Designing a helical minibinder against a DUF47 family protein

The target is a DUF47 family protein from Thermoprotei, or possibly one domain of it.

Target sequence: MSNIAGFGTLEHNVAIALGIWEHLERMLGELYDRLSRVVFTPEKILLKYMSEMCERHAEYIARLYYEYEALEKRLSTEELREIDKASRKVLKDMEEVYLRARNLLDPLELALAIEEMEKMSDVVRDSYSILREHGDDEAWYIGKLIDMITSETRIRREILGEVVKRLGSR

The starting design is a 71-residue minibinder that meets the target with two helices.

Starting sequence: KKKIRKKRREFLKMKISLSQEISIAEYMLKSGGGFLSKEIRKALKKFLKFLQDILKKVSKEEKKFKKKAKK

Here is the predicted structure of the unmutated complex.
């Protein structure tokens, strides 16, 4: 929704890709929050923490919208098409999992669906590594923000793995 | 000149965001007490280390940038 004016055009491929990444974080944040409401401490506290992290990531990604033009000028037409195609496929796949996950009542099944969606974030994150490589001194902020989000996502996934393990042993 | 001001603001924004994330992680470790398993505490400590390392790198790059800006 955040890129509705440019959605569906190749001229805004980086902005569309950032919009998809932001949307993924918000969907994950919602699912982490939902899971937190049906489990007890300590898992409840960790899941709330991860939900809030997802929302902060969405805000950080939104800051990147102001810098996308600098990055688009440095990408080839082929790179732009690859980012657009990968982003649209990931959006379709993650919406399918999200719609299924919204109806799950069992905490373990919901946690596994969240884990599946987190694996999709790897695909998105890998696609955006191209953006980091084209950053320069003028786009320094973009690189550092992506580094921060990537580091936090890795740790979030480690914590989620432990939560899944604990829920599965009950 | 405009570029120098923009980059100074970017350093400030990154340091504020990293400091916020570090503070939240530290709060989780301190306040989680007996709620956190050994494995989750280890993951959070590893996460905190990553954030601190990024903040160190940002601070080092800021010093280098300030030297260049004086020239």
């Amino acid at each position: 929704m955040s890129n509705i004016a440019g959605f569906g055009t190749l001229e805004h491929n980086v902005a569309i890709a950032l919009g998809i990444w932001e949307h993924l974080e918000r969907m994950l944040g919602e699912l982490y929050d939902r899971l937190s409401r049906v489990v007890f401490t300590p898992e409840k506290i960790l899941l709330k923490y991860m939900s809030e992290m997802c929302e902060r990531h969405a805000e950080y990604i939104a800051r990147l919208y102001y810098e996308y033009e600098a990055l688009e000028k440095r990408l080839s037409t082929e790179e732009l098409r690859e980012i657009d195609k990968a982003s649209r496929k990931v959006l379709k796949d993650m919406e399918e999992v999200y719609l299924r996950a919204r109806n799950l009542l069992d905490p373990l099944e919901l946690a596994l669906a969240i884990e599946e969606m987190e694996k999709m974030s790897d695909v998105v994150r890998d696609s955006y590594s191209i953006l980091r490589e084209h950053g320069d001194d003028e786009a320094w902020y973009i690189g550092k923000l992506i580094d921060m989000i990537t580091s936090e996502t890795r740790i979030r996934r480690e914590i989620l793995g432990e939560v899944v393990k604990r829920l599965g042993s009950r | 000149k405009k570029k120098i001001r923009k980059k100074r603001r970017e350093f400030l924004k990154m340091k504020i965001s990293l400091s916020q994330e570090i503070s939240i992680a530290e709060y989780m470790l301190k306040s989680g007490g007996g709620f956190l398993s050994k494995e989750i505490r280890k993951a959070l400590k590893k996460f905190l280390k990553f954030l601190q390392d990024i903040l160190k790198k940002v601070s080092k790059e800021e010093k280098k940038f300030k030297k260049k800006a004086k020239k």

The site is mostly helical. It includes the target's aromatic Tyr49, Tyr60, Trp140 and Tyr141 and nonpolar Ile45, Leu46, Met148 and Ile159, among charged residues such as Arg56, Arg63, Lys144 and Glu162. All structures and binding effects here are computed predictions, with no experimental measurement behind them. Each candidate mutates the current lead, initially the starting design, and is compared with it.

1. With Glu10 to Ala in the binder's first helix and Leu51 to Tyr in its second, predicted affinity falls sharply. Glu10 had rested against the target's Trp140 and Tyr141, near the like-charged Glu67, while Leu51 only grazed target Met148 and Glu152. Alanine gives up reach and tyrosine adds bulk, but the variant cannot be placed reliably, so the responsible change is unclear.

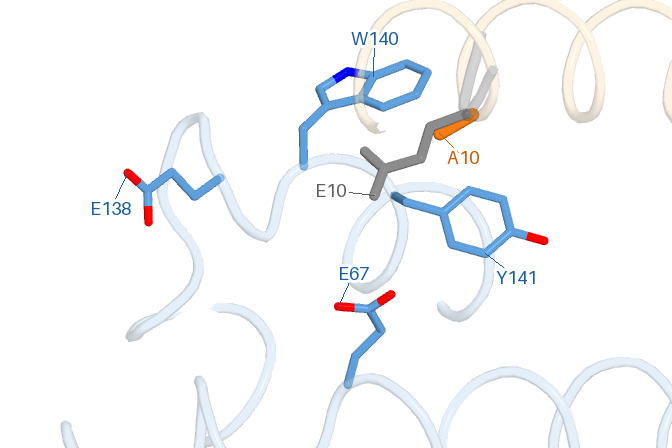
Glu10 to Ala, overlaid on the earlier design's pose near target Glu67, Glu138, Trp140 and Tyr141, with the old side chain gray, the new one orange and target residues blue. In every panel, a dashed line is a polar contact in that particular model; the description keeps to bonds found in a majority of the models.

2. Lys57 to Glu, in the second helix, is predicted to bind far more tightly. The lysine had no steady partner, whereas the glutamate forms a salt bridge with target Lys144, which binder Ile54 now touches too. Some first-helix packing is lost, but placing an opposite charge beside Lys144 apparently outweighs it. This becomes the current lead.

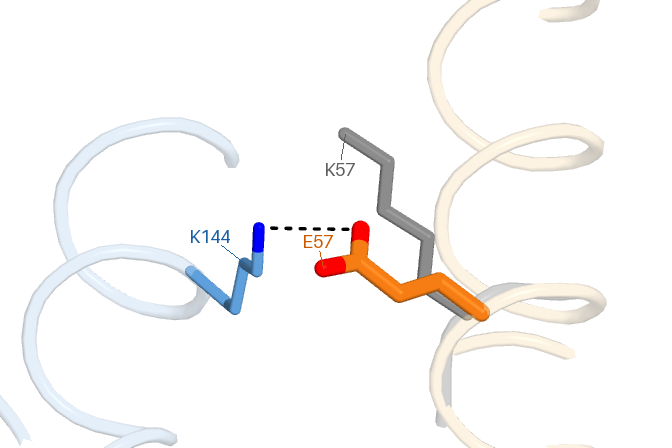
Lys57 to Glu beside target Lys144, with the old binder overlaid on the new pose.

3. Predicted affinity rises with Lys13 to Gln and Phe50 to Trp, and both are carried forward. Position 13, in the first helix, only brushes target Arg63 before and after, though glutamine removes a positive charge near it. Trp50, in the second, lies against target Asp147 and Met148 as phenylalanine did, with a broader ring. Either could help, and the contacts do not distinguish them.

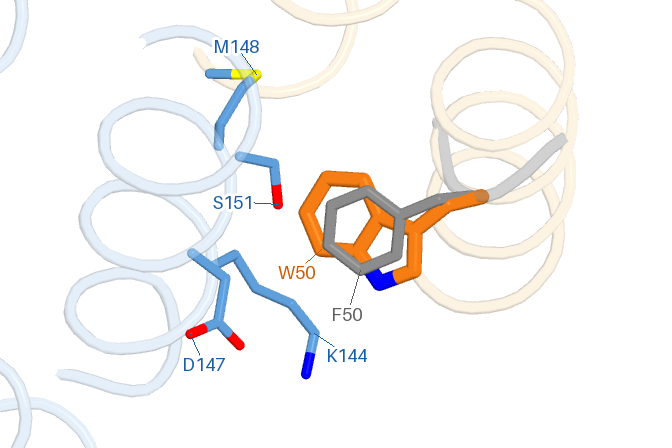
Phe50 to Trp beside target Lys144, Asp147, Met148 and Ser151.

4. Glu21 to Arg, together with Trp50 to Phe, is predicted to bind much more weakly, and no dependable pose emerges. Glu21, midway along the first helix, had made a salt bridge with target Arg56 and a hydrogen bond to target Tyr60. Arginine would set positive against positive there. Since earlier leads accommodated Phe50, the charge reversal is the likelier cause.

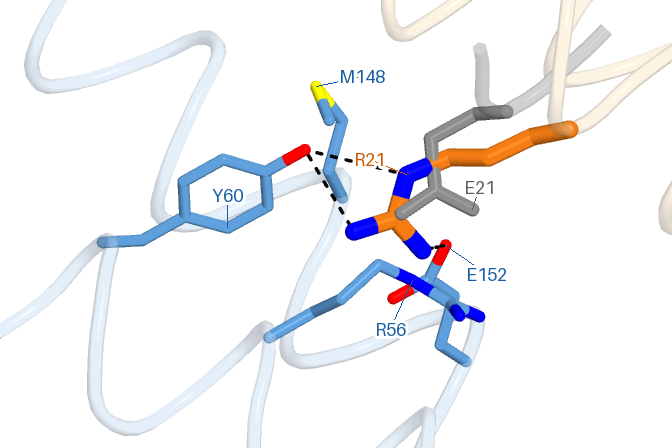
Glu21 to Arg among target Arg56, Tyr60, Met148 and Glu152.

5. Combining Phe11 to Val with Glu39 to Tyr lowers predicted affinity greatly. Valine still touches target Trp140 from the first helix, but has less surface to offer than an aromatic ring. In the second helix, Tyr39 leans on target Glu158, which the glutamate hardly reached. Binder Ile24 and Ile40 also lose packing against target Tyr49 and Glu162, respectively, so the cost may lie in several places.

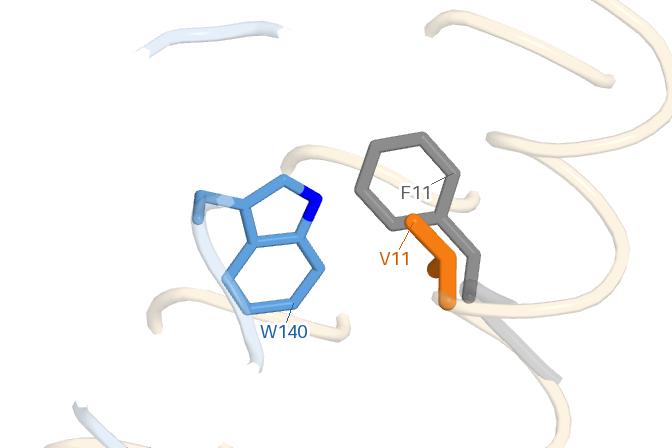
Phe11 to Val beside target Trp140.

6. For Glu10 to Val with Glu21 to Tyr, predicted affinity falls steeply and the binder's placement becomes uncertain. Valine is shorter than the glutamate that lay against target Tyr141, and tyrosine cannot make Glu21's salt bridge with target Arg56. This fits a need for an acid at position 21, although neither mutation is tested alone.

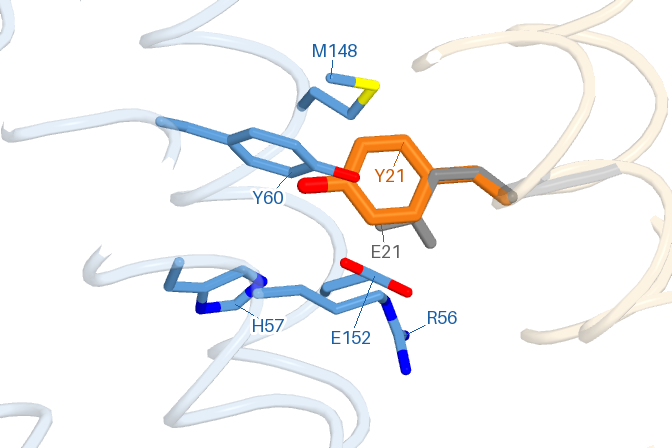
Glu21 to Tyr, overlaid on the earlier design's pose near target Arg56, His57, Tyr60, Met148 and Glu152.

7. The candidate with Phe35 to Leu and Ile40 to Glu is predicted to bind far more weakly. At the end of the first helix, Leu35 keeps the packing on target Pro42 and Ile45 but loses Thr41. In the second helix, Glu40 gains a salt bridge with target Arg166, yet puts its charge close to target Glu162 and the nonpolar Ile159. Repulsion and poorer hydrophobic packing may outweigh the new ion pair.

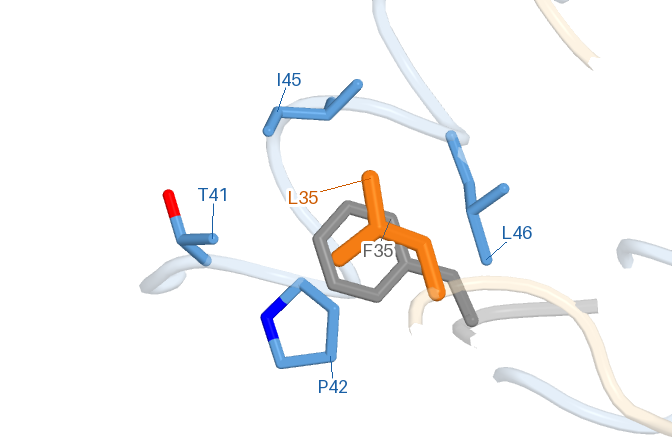
Phe35 to Leu beside target Thr41, Pro42, Ile45 and Leu46.

8. A large fall in predicted affinity follows Met14 to His and Leu44 to Ala, leaving no trustworthy pose. Met14 had reached from the first helix to the target's Trp140, Lys144 and Leu145, a largely nonpolar setting that probably suits methionine better than a polar ring. Leu44, in the second helix, only skimmed target Tyr49 and Ile155, but shortening it might loosen the binder's own core.

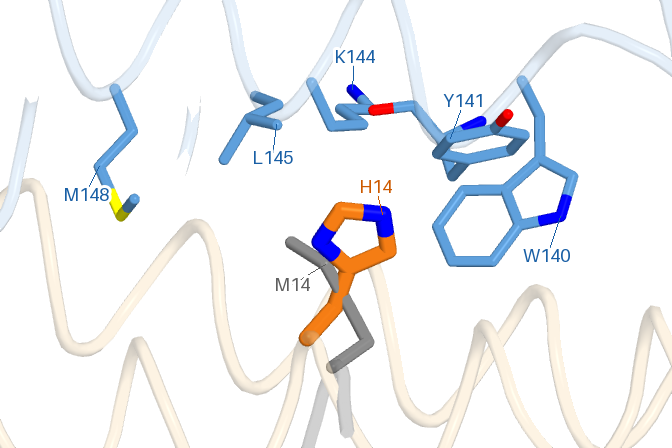
Met14 to His among target Trp140, Tyr141, Lys144, Leu145 and Met148.

9. With Met28 to Phe and Ala43 to Phe, predicted affinity falls a long way. Phe28, in the first helix, adds target Ile45 to methionine's contact with Tyr49. Phe43, in the second, presses on target Glu158, which alanine scarcely touched. Meanwhile, binder Ile40 loses Glu158 and binder Ile54 loses target Lys144, so the rigid rings may be unsettling the second helix.

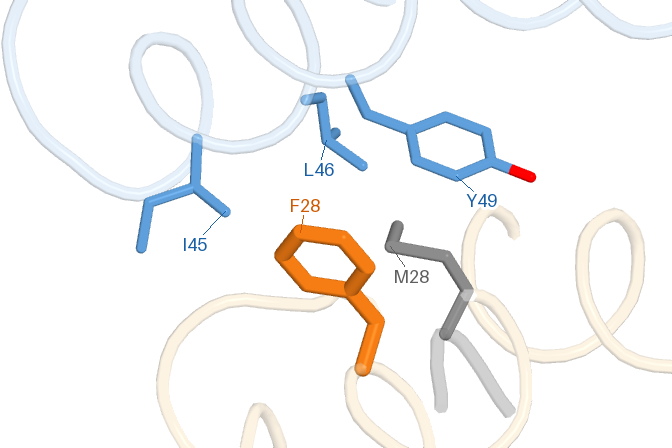
Met28 to Phe beside target Ile45, Leu46 and Tyr49.

10. Ile24 to Phe and Phe35 to Arg, both in the first helix, give much weaker predicted binding. The pose shifts. Phe24 keeps target Tyr49 but trades Arg56 for Ile45 and Leu46, while Arg35 hydrogen-bonds to the backbone of target Thr41 and loses Ile45. Binder Ser17 and Glu21 lose their hydrogen bonds to target Arg63 and Tyr60, respectively, and the new contacts apparently cannot compensate.

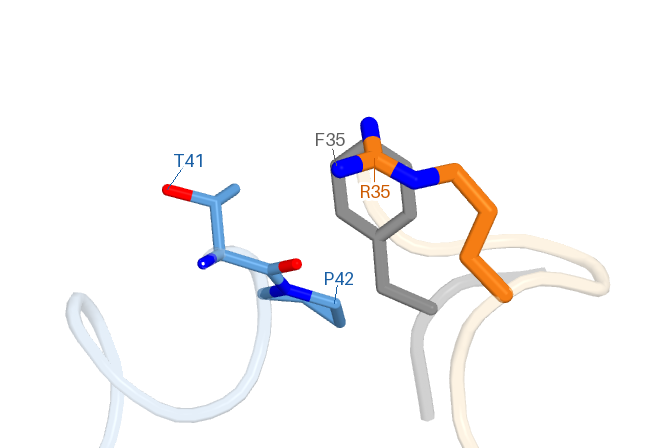
Phe35 to Arg near target Thr41 and Pro42, with the old binder overlaid on the new pose.

11. Predicted affinity drops heavily with Ser37 to Asn and Glu57 to Gly. In the loop between the helices, asparagine preserves serine's hydrogen bond to target Glu162. Glycine, however, removes the salt bridge with target Lys144 and tends to destabilize helices. Given what Glu57 did on its own, its loss is the probable explanation.

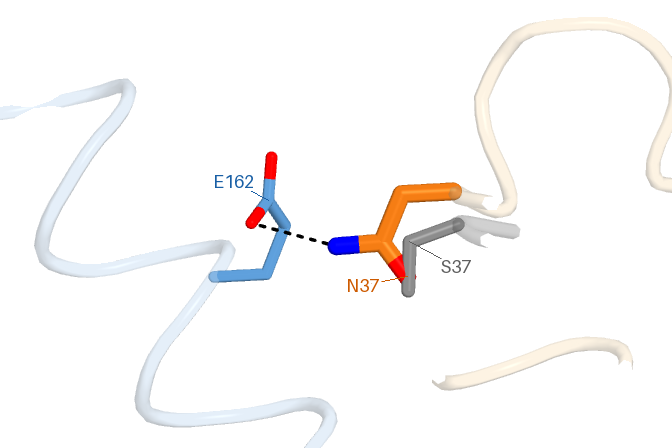
Ser37 to Asn beside target Glu162.

12. Glu39 to Asp with Ala43 to Gly leaves predicted affinity about the same, and the current lead stays. Both second-helix residues had only fleeting contact with target Glu158. Asp39 has no steady partner, and Gly43 still brushes target Ile155. Shortening them probably costs little because they contributed little.

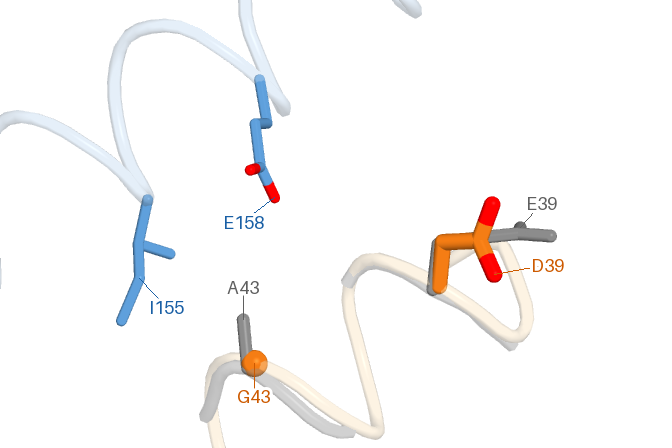
Glu39 to Asp and Ala43 to Gly near target Ile155 and Glu158.

13. Ile40 to Val plus Leu51 to Lys is predicted to bind much more weakly, and the pose is no longer well defined. Ile40 had fitted against target Glu158, Ile159 and Glu162, and Leu51 against target Met148. Valine trims one second-helix contact while lysine brings a charge to the other, and either could be damaging.

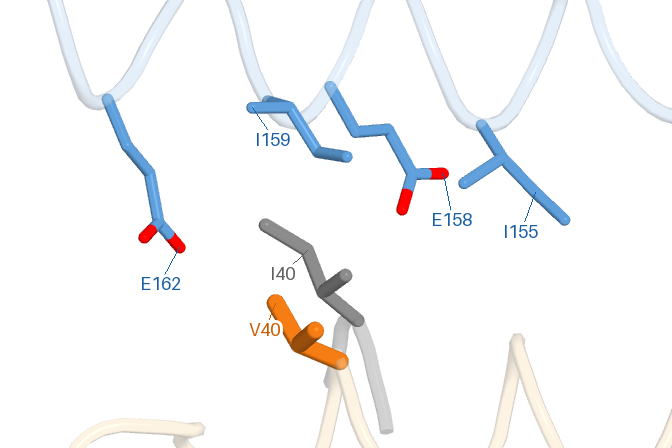
Ile40 to Val, overlaid on the earlier design's pose near target Ile155, Glu158, Ile159 and Glu162.

14. With Gly32 to His and Ala43 to Leu, the binder is predicted to bind more tightly. Late in the first helix, His32 reaches target Ile45, where glycine had no steady contact, and Leu43 settles against target Glu158. Binder Phe35 also gains target Leu46, and binder Gln13 engages target Arg63. Both mutations plausibly fill spare space, though their shares cannot be separated. They join the current lead.

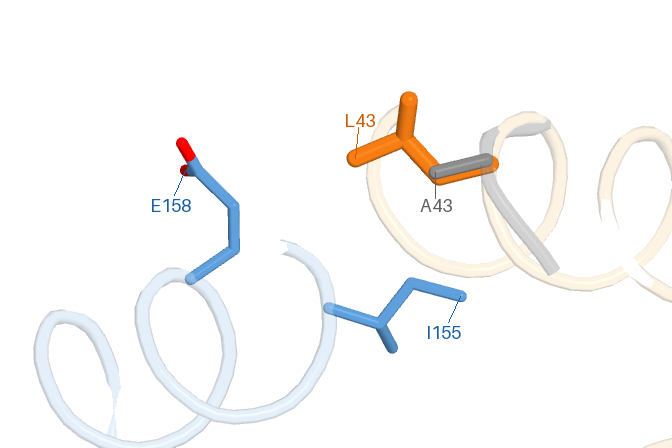
Ala43 to Leu beside target Ile155 and Glu158.

15. Predicted affinity is essentially unchanged by Glu10 to Gln and Ser17 to Asp in the first helix. Gln10 keeps target Tyr141, removes the like charge near target Glu67 and hydrogen-bonds to the backbone of target Glu138. Asp17 turns a hydrogen bond with target Arg63 into a salt bridge. These apparent gains may be offset as binder Gln13 loses its hydrogen bond to Arg63 and binder Met14 loses target Leu145. Neither mutation is kept.

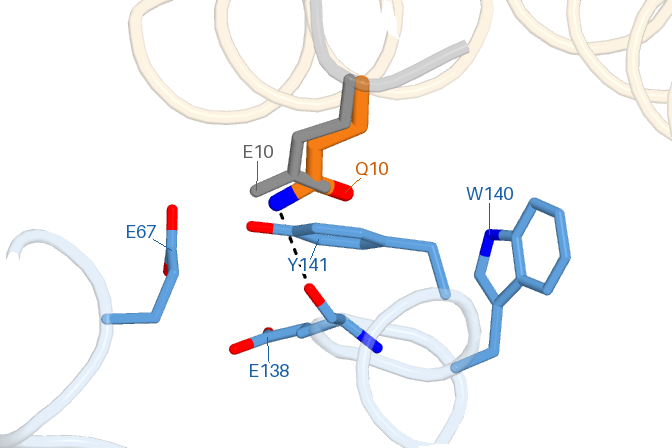
Glu10 to Gln near target Glu67, Glu138, Trp140 and Tyr141.

16. Ile40 to Tyr makes predicted affinity fall sharply. Isoleucine had contacted target Glu158 and Ile159. Tyrosine keeps Ile159, spreads to the target's Pro42, Leu46, Glu162, Val163 and Arg166, and hydrogen-bonds to its Glu43. However, binder Phe35 loses Pro42 and binder Gln13 loses target Arg63. The larger ring may disturb the fit despite touching more of the target.

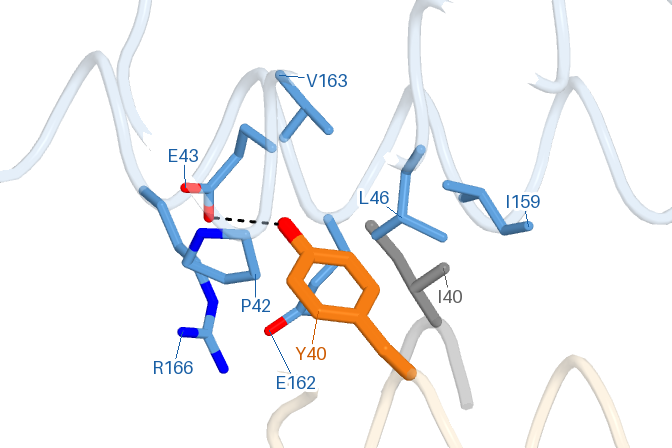
Ile40 to Tyr among target Pro42, Glu43, Leu46, Ile159, Glu162, Val163 and Arg166, with the old binder overlaid on the new pose.

The best design overall is candidate 14, carrying Lys13 to Gln, Gly32 to His, Ala43 to Leu, Phe50 to Trp and Lys57 to Glu. Its interface is confidently modelled, and it is predicted to bind far more tightly than the starting design.

Final sequence: KKKIRKKRREFLQMKISLSQEISIAEYMLKSHGGFLSKEIRKLLKKFLKWLQDILKEVSKEEKKFKKKAKK

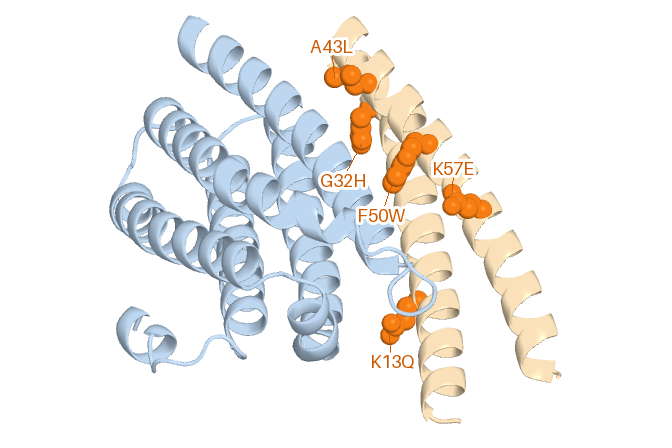
The whole final complex, with the target pale blue, the binder pale orange and side chains that differ from the start shown as orange spheres.

The predictions favor acids facing this target's basic residues: binder Glu57 against Lys144, the best-supported gain, and probably binder Glu21 against Arg56 and Tyr60. They also favor isoleucine at binder position 40, against target Ile159, since every candidate replacing it fares much worse.

On evidence from paired mutations, the binder should keep Phe11 and Met14 on target Trp140, Ile24 and Met28 on Tyr49, Phe35 on Pro42 and Ile45, and Trp50 and Leu51 on Met148. His32 with Leu43 adds favorable packing at the edge, while binder positions 10 and 17 tolerate the polar pair Gln and Asp. The things to avoid appear to be losing the acids at 21 and 57, bringing charge into nonpolar contacts, and adding aromatic bulk that gains contacts by displacing existing ones.